Interviewer: The target is a histidine phosphatase family protein, with this sequence: MRLILVRHGETEENVAEIIQGQIHGRLTKRGLEQVRKLALRLKDEEIDVIFSSDLLRAKITALEIAKYHKQTPLYYSADFRERSYGVFEGKPVRYYLKVREAKGGSRESFVPEGGESFVQVMERANKVLNKIFKDYKGRCVLVVAHGGFNKALLGVLLKLPPSEAINLEQANACINIIQVADNAQHKVHVINSIEHL

The starting binder is this nanobody: EVQLVESGGGLVQPGGSLRLSCTASGMTQKDYIMGWYRQAPGNQRELAATINNGGNTNYADSVKGRFTISRDKNTVYLQMNSLKPEDTAVYYCHLELFLSSTWSKAYWGQGTQVTVSS

Predicted structure:
């Protein structure tokens, strides 16, 4: 399976350094332009199916790409959502970091009240990867998701411990391309590409 | 396969009314959300109104009290009253067919232009 994994365009919450998690955000004008360029970069890819997070910022990104893939089926799923940050959603990133540091423990295992740890996101990412690989083996699959989810999925694919996967970079509107194989000998073609922007 | 057939856009003066319709042909699922998103120039696509298979509606704050969404079988109607210049946008029919509690298949219409100007 050829996996094309992308992150949504820049949001107002990204610029303001506010935690979105699973609340809906709003793309900036720059975010809309990034999504337009992303869609143009992918217009000539032979994509068999488009999967998107059901969060609005991902849906808008997926829809712009889908303009050039009118015969390609489009699915939404909560399984591609960003990490839930629970009570910290809508709060400044600095506030979240202060509270997390005060509670101690590992960054990747910390569970925000009402949310999920990065380790739990990796478990969710692995489950959905296995589901789509079963159905789309030998196909090209586009996934439109989020920074935290993409790091988690790449961590699964690269066999990284959660402590390393959480530190991967995923720019807004970036592209990752991986050949996913049965024998877990996945071939990485590109990670975190922004050459189209 | 499912096809969306839209109609009803056009040019209207402020205070006027329009009725959009969208028919989902080939639909076999009974668990769905259907409705309208709109996109003004230079903005992102945004919710206008949706209705589910149980008749539950959801409206953007900007259209509440002026727009009414309804359905008859596999056709959804958007009655737009007291139209304002700010309602000028391309209106896209949208359908989500739920395959499970967490998965849906999405369909989008080609869009219909609504222009509110004197």
């Amino acid at each position: 399976m050829r996996l094309i994994l992308v992150r949504h365009g820049e949001t107002e919450e990204n610029v303001a350094e506010i935690i979105q998690g699973q609340i809906h955000g709003r793309l900036t004008k720059r975010g809309l332009e990034q999504v337009r360029k992303l869609a143009l970069r992918l217009k000539d890819e032979e994509i068999d199916v488009i999967f998107s997070s059901d969060l609005l910022r991902a849906k808008i990104t997926a829809l712009e790409i889908a303009k050039y893939h009118k015969q390609t089926p489009l699915y939404y799923s909560a399984d591609f959502r960003e990490r839930s940050y629970g009570v910290f959603e809508g709060k400044p990133v600095r506030y979240y970091l202060k509270v997390r540091e005060a509670k101690g423990g590992s960054r990747e295992s910390f569970v925000p009240e009402g949310g999920e740890s990065f380790v739990q996101v990796m478990e969710r990412a692995n489950k959905v990867l296995n589901k789509i690989f079963k159905d789309y083996k030998g196909r090209c699959v586009l996934v439109v998701a989020h920074g935290g989810f993409n790091k988690a999925l790449l961590g699964v694919l690269l066999k990284l411990p959660p402590s390393e996967a959480i530190n991967l970079e995923q720019a807004n509107a970036c592209i990752n391309i991986i050949q996913v194989a049965d024998n877990a000998q996945h071939k990485v073609h590109v990670i975190n590409s922004i050459e189209h922007l | 396969e499912v096809q969306l057939v839209e109609s009803g856009g056009g040019l209207v003066q402020p205070g006027g009314s329009l009725r959009l319709s969208c028919t989902a042909s080939g639909m076999t699922q009974k668990d769905y959300i259907m409705g309208w998103y709109r996109q003004a120039p230079g903005n992102q696509r945004e919710l206008a109104a949706t209705i589910n298979n149980g008749g539950n509606t959801n409206y953007a704050d900007s259209v509440k009290g002026r727009f009414t969404i309804s359905r008859d079988k596999n056709t959804v109607y958007l009655q737009m009253n007291s139209l304002k210049p700010e309602d000028t946008a391309v209106y896209y029919c949208h359908l989500e067919l739920f395959l499970s509690s967490t998965w849906s298949k999405a369909y989008w219409g080609q869009g219909t232009q609504v222009t509110v100007s004197s």

Designer: All structures and binding effects here are model predictions, so experiments might show something different.

Interviewer: The first step pairs T102K with K105F in the binder's CDR3 loop, numbering each chain sequentially. What happens?

Designer: Thr102 rests on the target's Ala78 and hydrogen-bonds through its backbone to Ser77 and Ala78, while Lys105 lies against the target's Tyr75. With both swaps, predicted affinity is lower. Lys102 keeps the threonine's contacts and Phe105 adds the target's Pro73, but the binder's Trp103 loses touch with Tyr75. That loss may matter, though neither swap can be blamed alone.

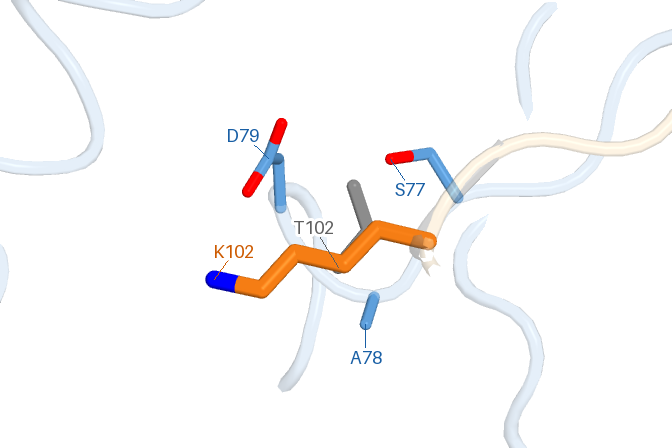
T102K, with the old side chain in gray, the new one in orange and the target's Ser77, Ala78 and Asp79 in blue. The close-ups each come from a single predicted structure, whose polar contacts are dashed; the text goes by what most predictions agree on, which may be fewer bonds.

Interviewer: Back on the starting design, what about H94R with K105R?

Designer: His94, in CDR3, only grazes the target's Tyr76, and Lys105 touches its Tyr75. Predicted affinity is much lower. The variant has no reliable modelled placement, so there are no contacts to explain why, and the pair is dropped.

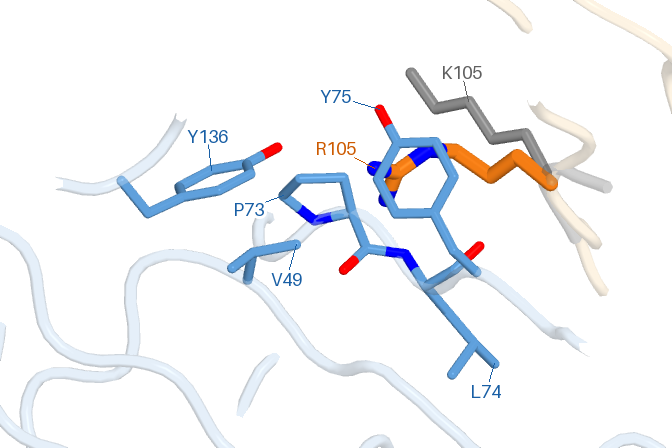
K105R, laid onto the earlier design's pose, near the target's Pro73, Leu74 and Tyr75.

Interviewer: And S104G?

Designer: Ser104, also in CDR3, shares a backbone-to-backbone hydrogen bond with the target's Tyr76. Glycine gives far lower predicted affinity and no dependable pose. It could make the same bond in principle, but its flexibility may loosen this stretch of loop. Serine stays.

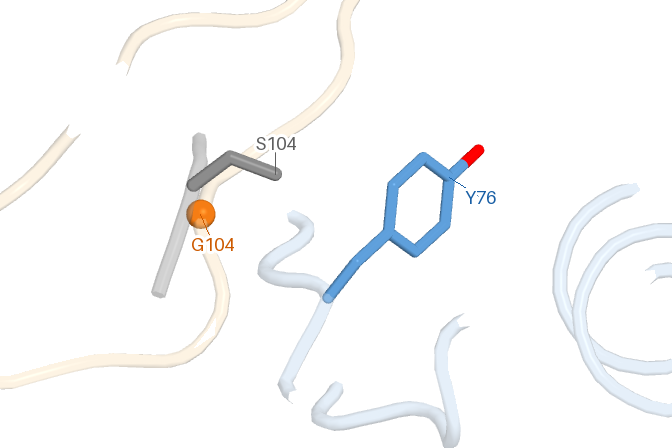
S104G, laid onto the earlier design's pose, beside the target's Tyr76.

Interviewer: What does K105R do by itself?

Designer: Lys105 contacts only the target's Tyr75. With arginine, predicted affinity is higher, and this becomes the working design. Arg105 lies against both Tyr75 and the neighbouring Pro73, so its longer, flat-ended side chain probably covers this patch better. This also points to H94R as the trouble in the earlier pair.

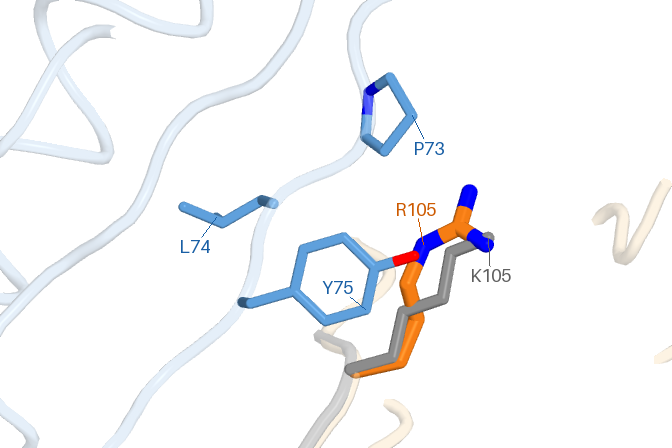
K105R beside the target's Pro73, Leu74 and Tyr75.

Interviewer: From there, how does A106V fare?

Designer: Ala106 in CDR3 nestles against Leu74 and Tyr76 on a target strand, and its backbone bonds to that of Leu74. Predicted affinity comes out lower, so alanine stays. Valine keeps those contacts, but the binder's Glu96 loses its salt bridge to the target's Lys59, and framework Gln44 loses its hold on the target's Arg26 and Leu27. The extra bulk may nudge the whole binder out of position.

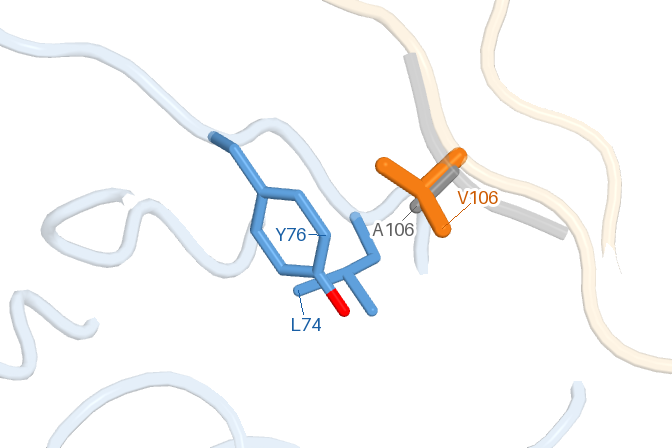
A106V with the target's Leu74 and Tyr76.

Interviewer: What about R105D?

Designer: Arg105 spans the target's Pro73 and Tyr75. Aspartate makes predicted affinity much lower. It touches only Tyr75, which the binder's Trp103 no longer contacts. The binder gains contacts from Gln44 to the target's Leu32 and from His94 to its Tyr76, apparently without compensating. A short, acidic side chain probably covers this patch poorly, and arginine is retained.

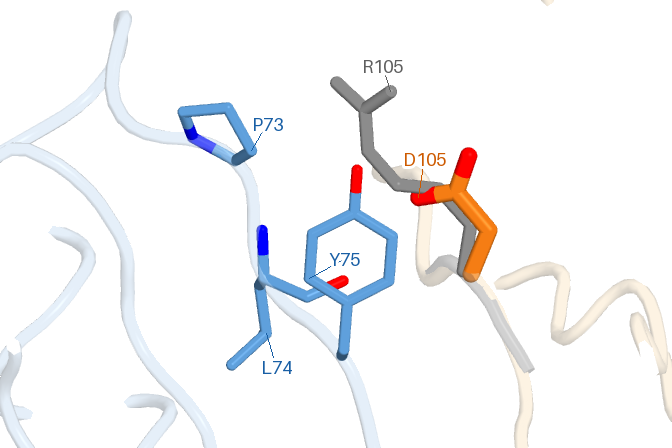
R105D with the target's Pro73, Leu74 and Tyr75.

Interviewer: The next step combines N53S and F98K. What do those positions touch?

Designer: Neither Asn53 in CDR2 nor Phe98 in CDR3 touches the target consistently. Predicted affinity is higher, and both swaps join the working design. The new residues make no lasting contact either, so the interface doesn't explain the gain or say which swap supplies it.

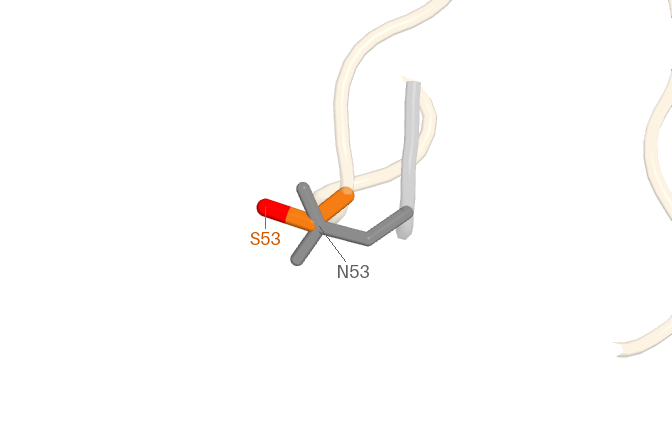
N53S, with no target residue close enough to be drawn.

Interviewer: What happens with E96Y?

Designer: Glu96 in CDR3 forms the salt bridge with Lys59, on a target helix, and leans on the target's Tyr76. Predicted affinity is far lower with tyrosine. The ring still meets Tyr76 but cannot pair charges with the lysine, which is the likely cost. Glutamate stays.

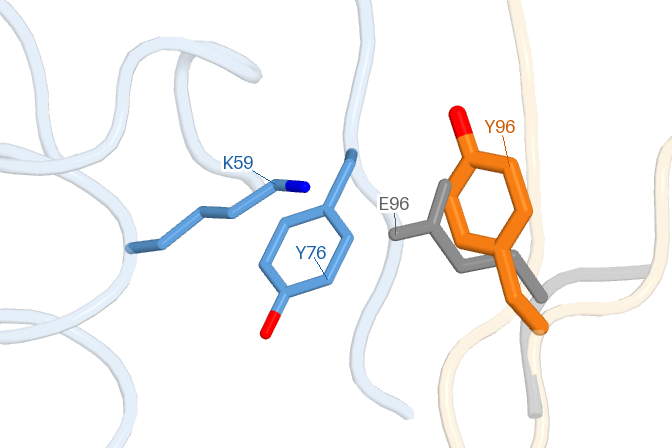
E96Y with the target's Lys59 and Tyr76.

Interviewer: And W103E together with S104L?

Designer: Trp103 in CDR3 sits among the target's Phe51, Tyr75, Ser77, Phe80, Val128 and Lys131, and hydrogen-bonds to Ser77 and Asp79. Ser104 has its backbone bond to the target's Tyr76. The pair has much lower predicted affinity and is dropped.

Leu104 keeps the backbone bond, but Glu103 has only Tyr75 and a new salt bridge to Lys131. In the binder's framework, Arg45 comes near the target's like-charged Lys67, and Gln44 leaves its Arg26. Taking a large ring out of a mostly hydrophobic pocket plausibly hurts, although this step doesn't separate the two swaps.

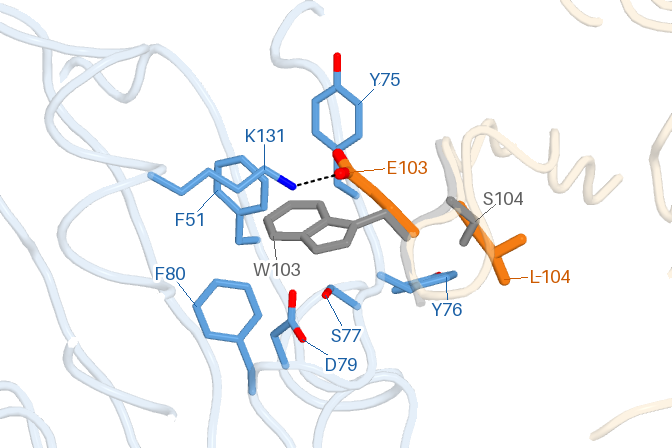
W103E and S104L among the target's Phe51, Tyr75, Tyr76, Ser77, Asp79, Phe80 and Lys131.

Interviewer: How about H94V with L97E?

Designer: In the working design, His94 rests against the target's Tyr76, while Leu97, also in CDR3, has no regular partner on the target. Predicted affinity is higher, so both swaps are carried forward. Neither new residue keeps a contact with the target. They might help the loop's shape, but the contacts offer no explanation, and the credit belongs to the pair.

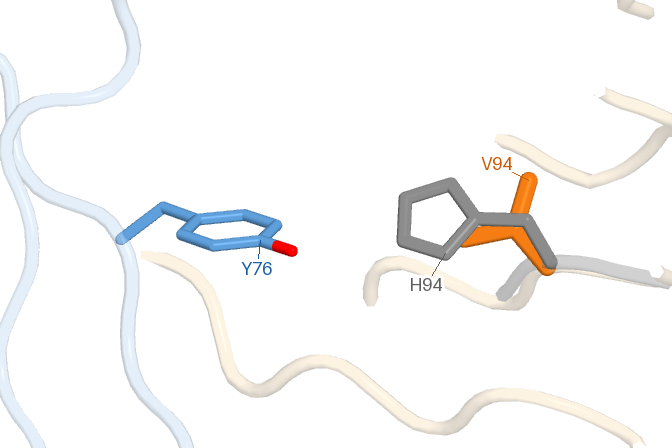
H94V near the target's Tyr76.

Interviewer: What does S104D do?

Designer: Ser104 still pairs its backbone with that of the target's Tyr76. Aspartate leaves predicted affinity lower, and serine is kept. The bond survives, so the contacts don't show why. Perhaps aspartate is less suited to the local backbone shape.

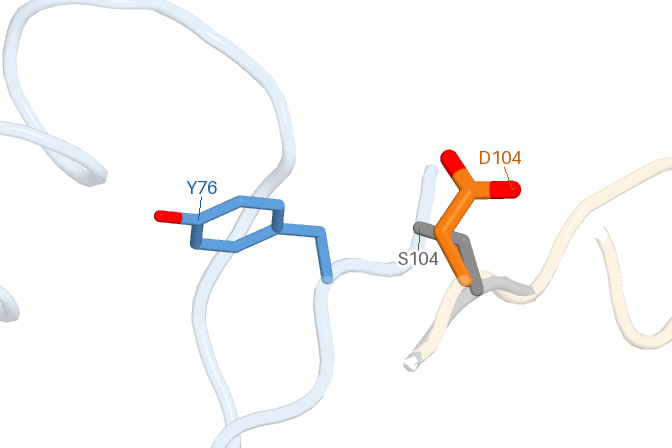
S104D beside the target's Tyr76.

Interviewer: And E96I combined with S104A?

Designer: Glu96 engages the target's Lys59 and Tyr76, and Ser104 bonds to that tyrosine's backbone. Predicted affinity is much lower, so neither swap is kept. Ala104 preserves the bond, but Ile96 loses both partners, and the binder's Trp103 no longer presses against the target's Asp79. The missing salt bridge fits the E96Y result, though alanine may contribute too.

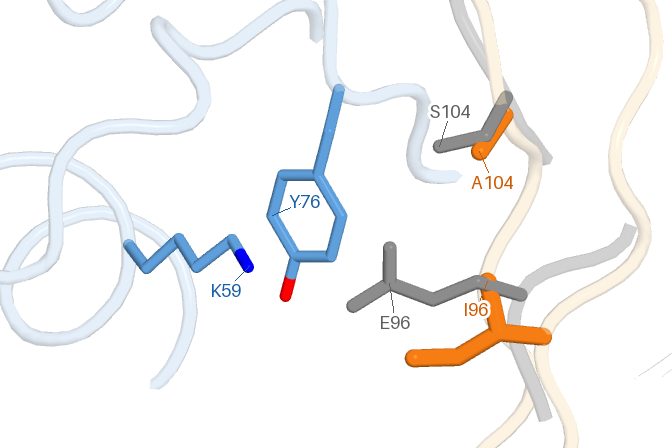
E96I and S104A with the target's Lys59 and Tyr76.

Interviewer: What about L99T?

Designer: Leu99 in CDR3 lies against the target's Tyr75. Predicted affinity is essentially unchanged, and the working design keeps leucine. Thr99 gives up that contact, and packing is also lost between the binder's Thr102 and Trp103 and the target's Ala78 and Asp79, respectively. These particular contacts seem to contribute little.

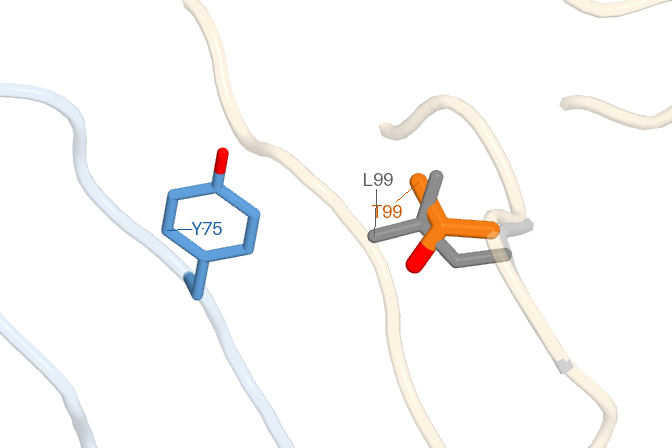
L99T near the target's Tyr75.

Interviewer: S104G comes up again, now on the current working design. How does it fare?

Designer: Ser104 has the same backbone link to the target's Tyr76. Once more, predicted affinity is far lower, and the swap is dropped. This time the modelled complex shows the bond intact, which suggests that serine offers something beyond it, possibly support for the loop's conformation.

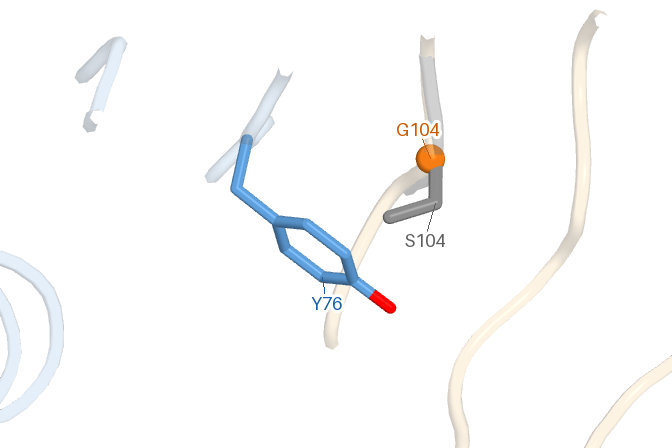
S104G beside the target's Tyr76.

Interviewer: What happens with S104T and R105N?

Designer: Ser104 bonds to the target's Tyr76, and Arg105 covers its Pro73 and Tyr75. Together the swaps give much lower predicted affinity and are set aside. Thr104 keeps the backbone bond, but Asn105 reaches only Tyr75. The binder's Trp103 also stops resting on the target's Asp79, and framework Arg45 approaches the target's positive Lys67. The shorter reach resembles R105D, but position 104 is sensitive too, so either swap could be responsible.

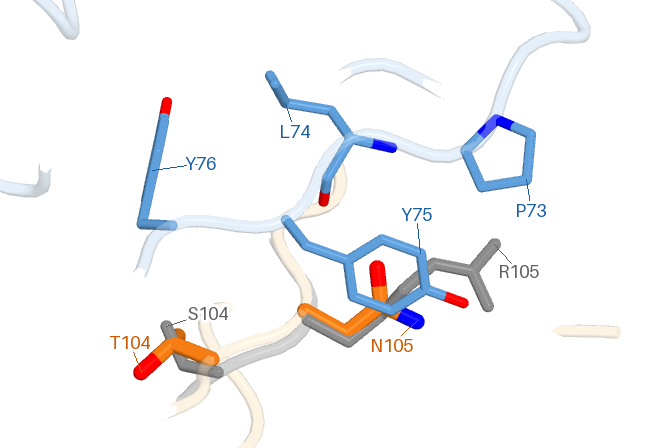
S104T and R105N with the target's Pro73, Leu74, Tyr75 and Tyr76.

Interviewer: Which design is best overall?

Designer: The one carrying N53S, H94V, L97E, F98K and K105R. Its predicted affinity is much higher than the starting design's, and its interface is modelled with confidence. Its sequence is: EVQLVESGGGLVQPGGSLRLSCTASGMTQKDYIMGWYRQAPGNQRELAATINSGGNTNYADSVKGRFTISRDKNTVYLQMNSLKPEDTAVYYCVLEEKLSSTWSRAYWGQGTQVTVSS

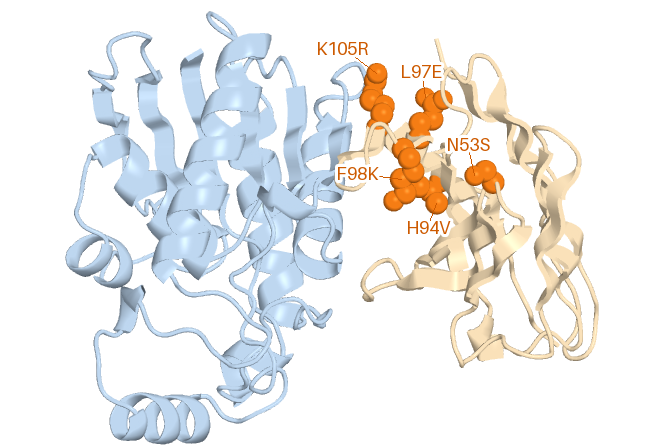
The whole final complex, with the target in pale blue, the binder in pale orange and the side chains that differ from the start as orange spheres.

Interviewer: So what does this target want from a binder?

Designer: The predictions favor a CDR3 that runs along the target from Leu74 to Ala78, making backbone hydrogen bonds from binder positions 102, 104 and 106. Along it, they favor a large aromatic, Trp103, in the pocket by the target's Phe51, Phe80 and Val128, although that residue is never swapped alone. They also favor an acidic Glu96 facing the target's Lys59 and a long Arg105 across its Pro73 and Tyr75. The binder's framework completes the interface, with Gln44 on the target's Arg26, Leu27 and Ile60, and Arg45 and Trp108 on its Leu63.

Within the binder, the predictions prefer serine at 104 and a small alanine at 106, and they tolerate threonine at 99. They count against glycine or aspartate at 104, a short acid at 105, valine's bulk at 106, losing the charge at 96 and, probably, arginine at 94. They also reward the pairs N53S with F98K and H94V with L97E, so residues without lasting target contact deserve attention too.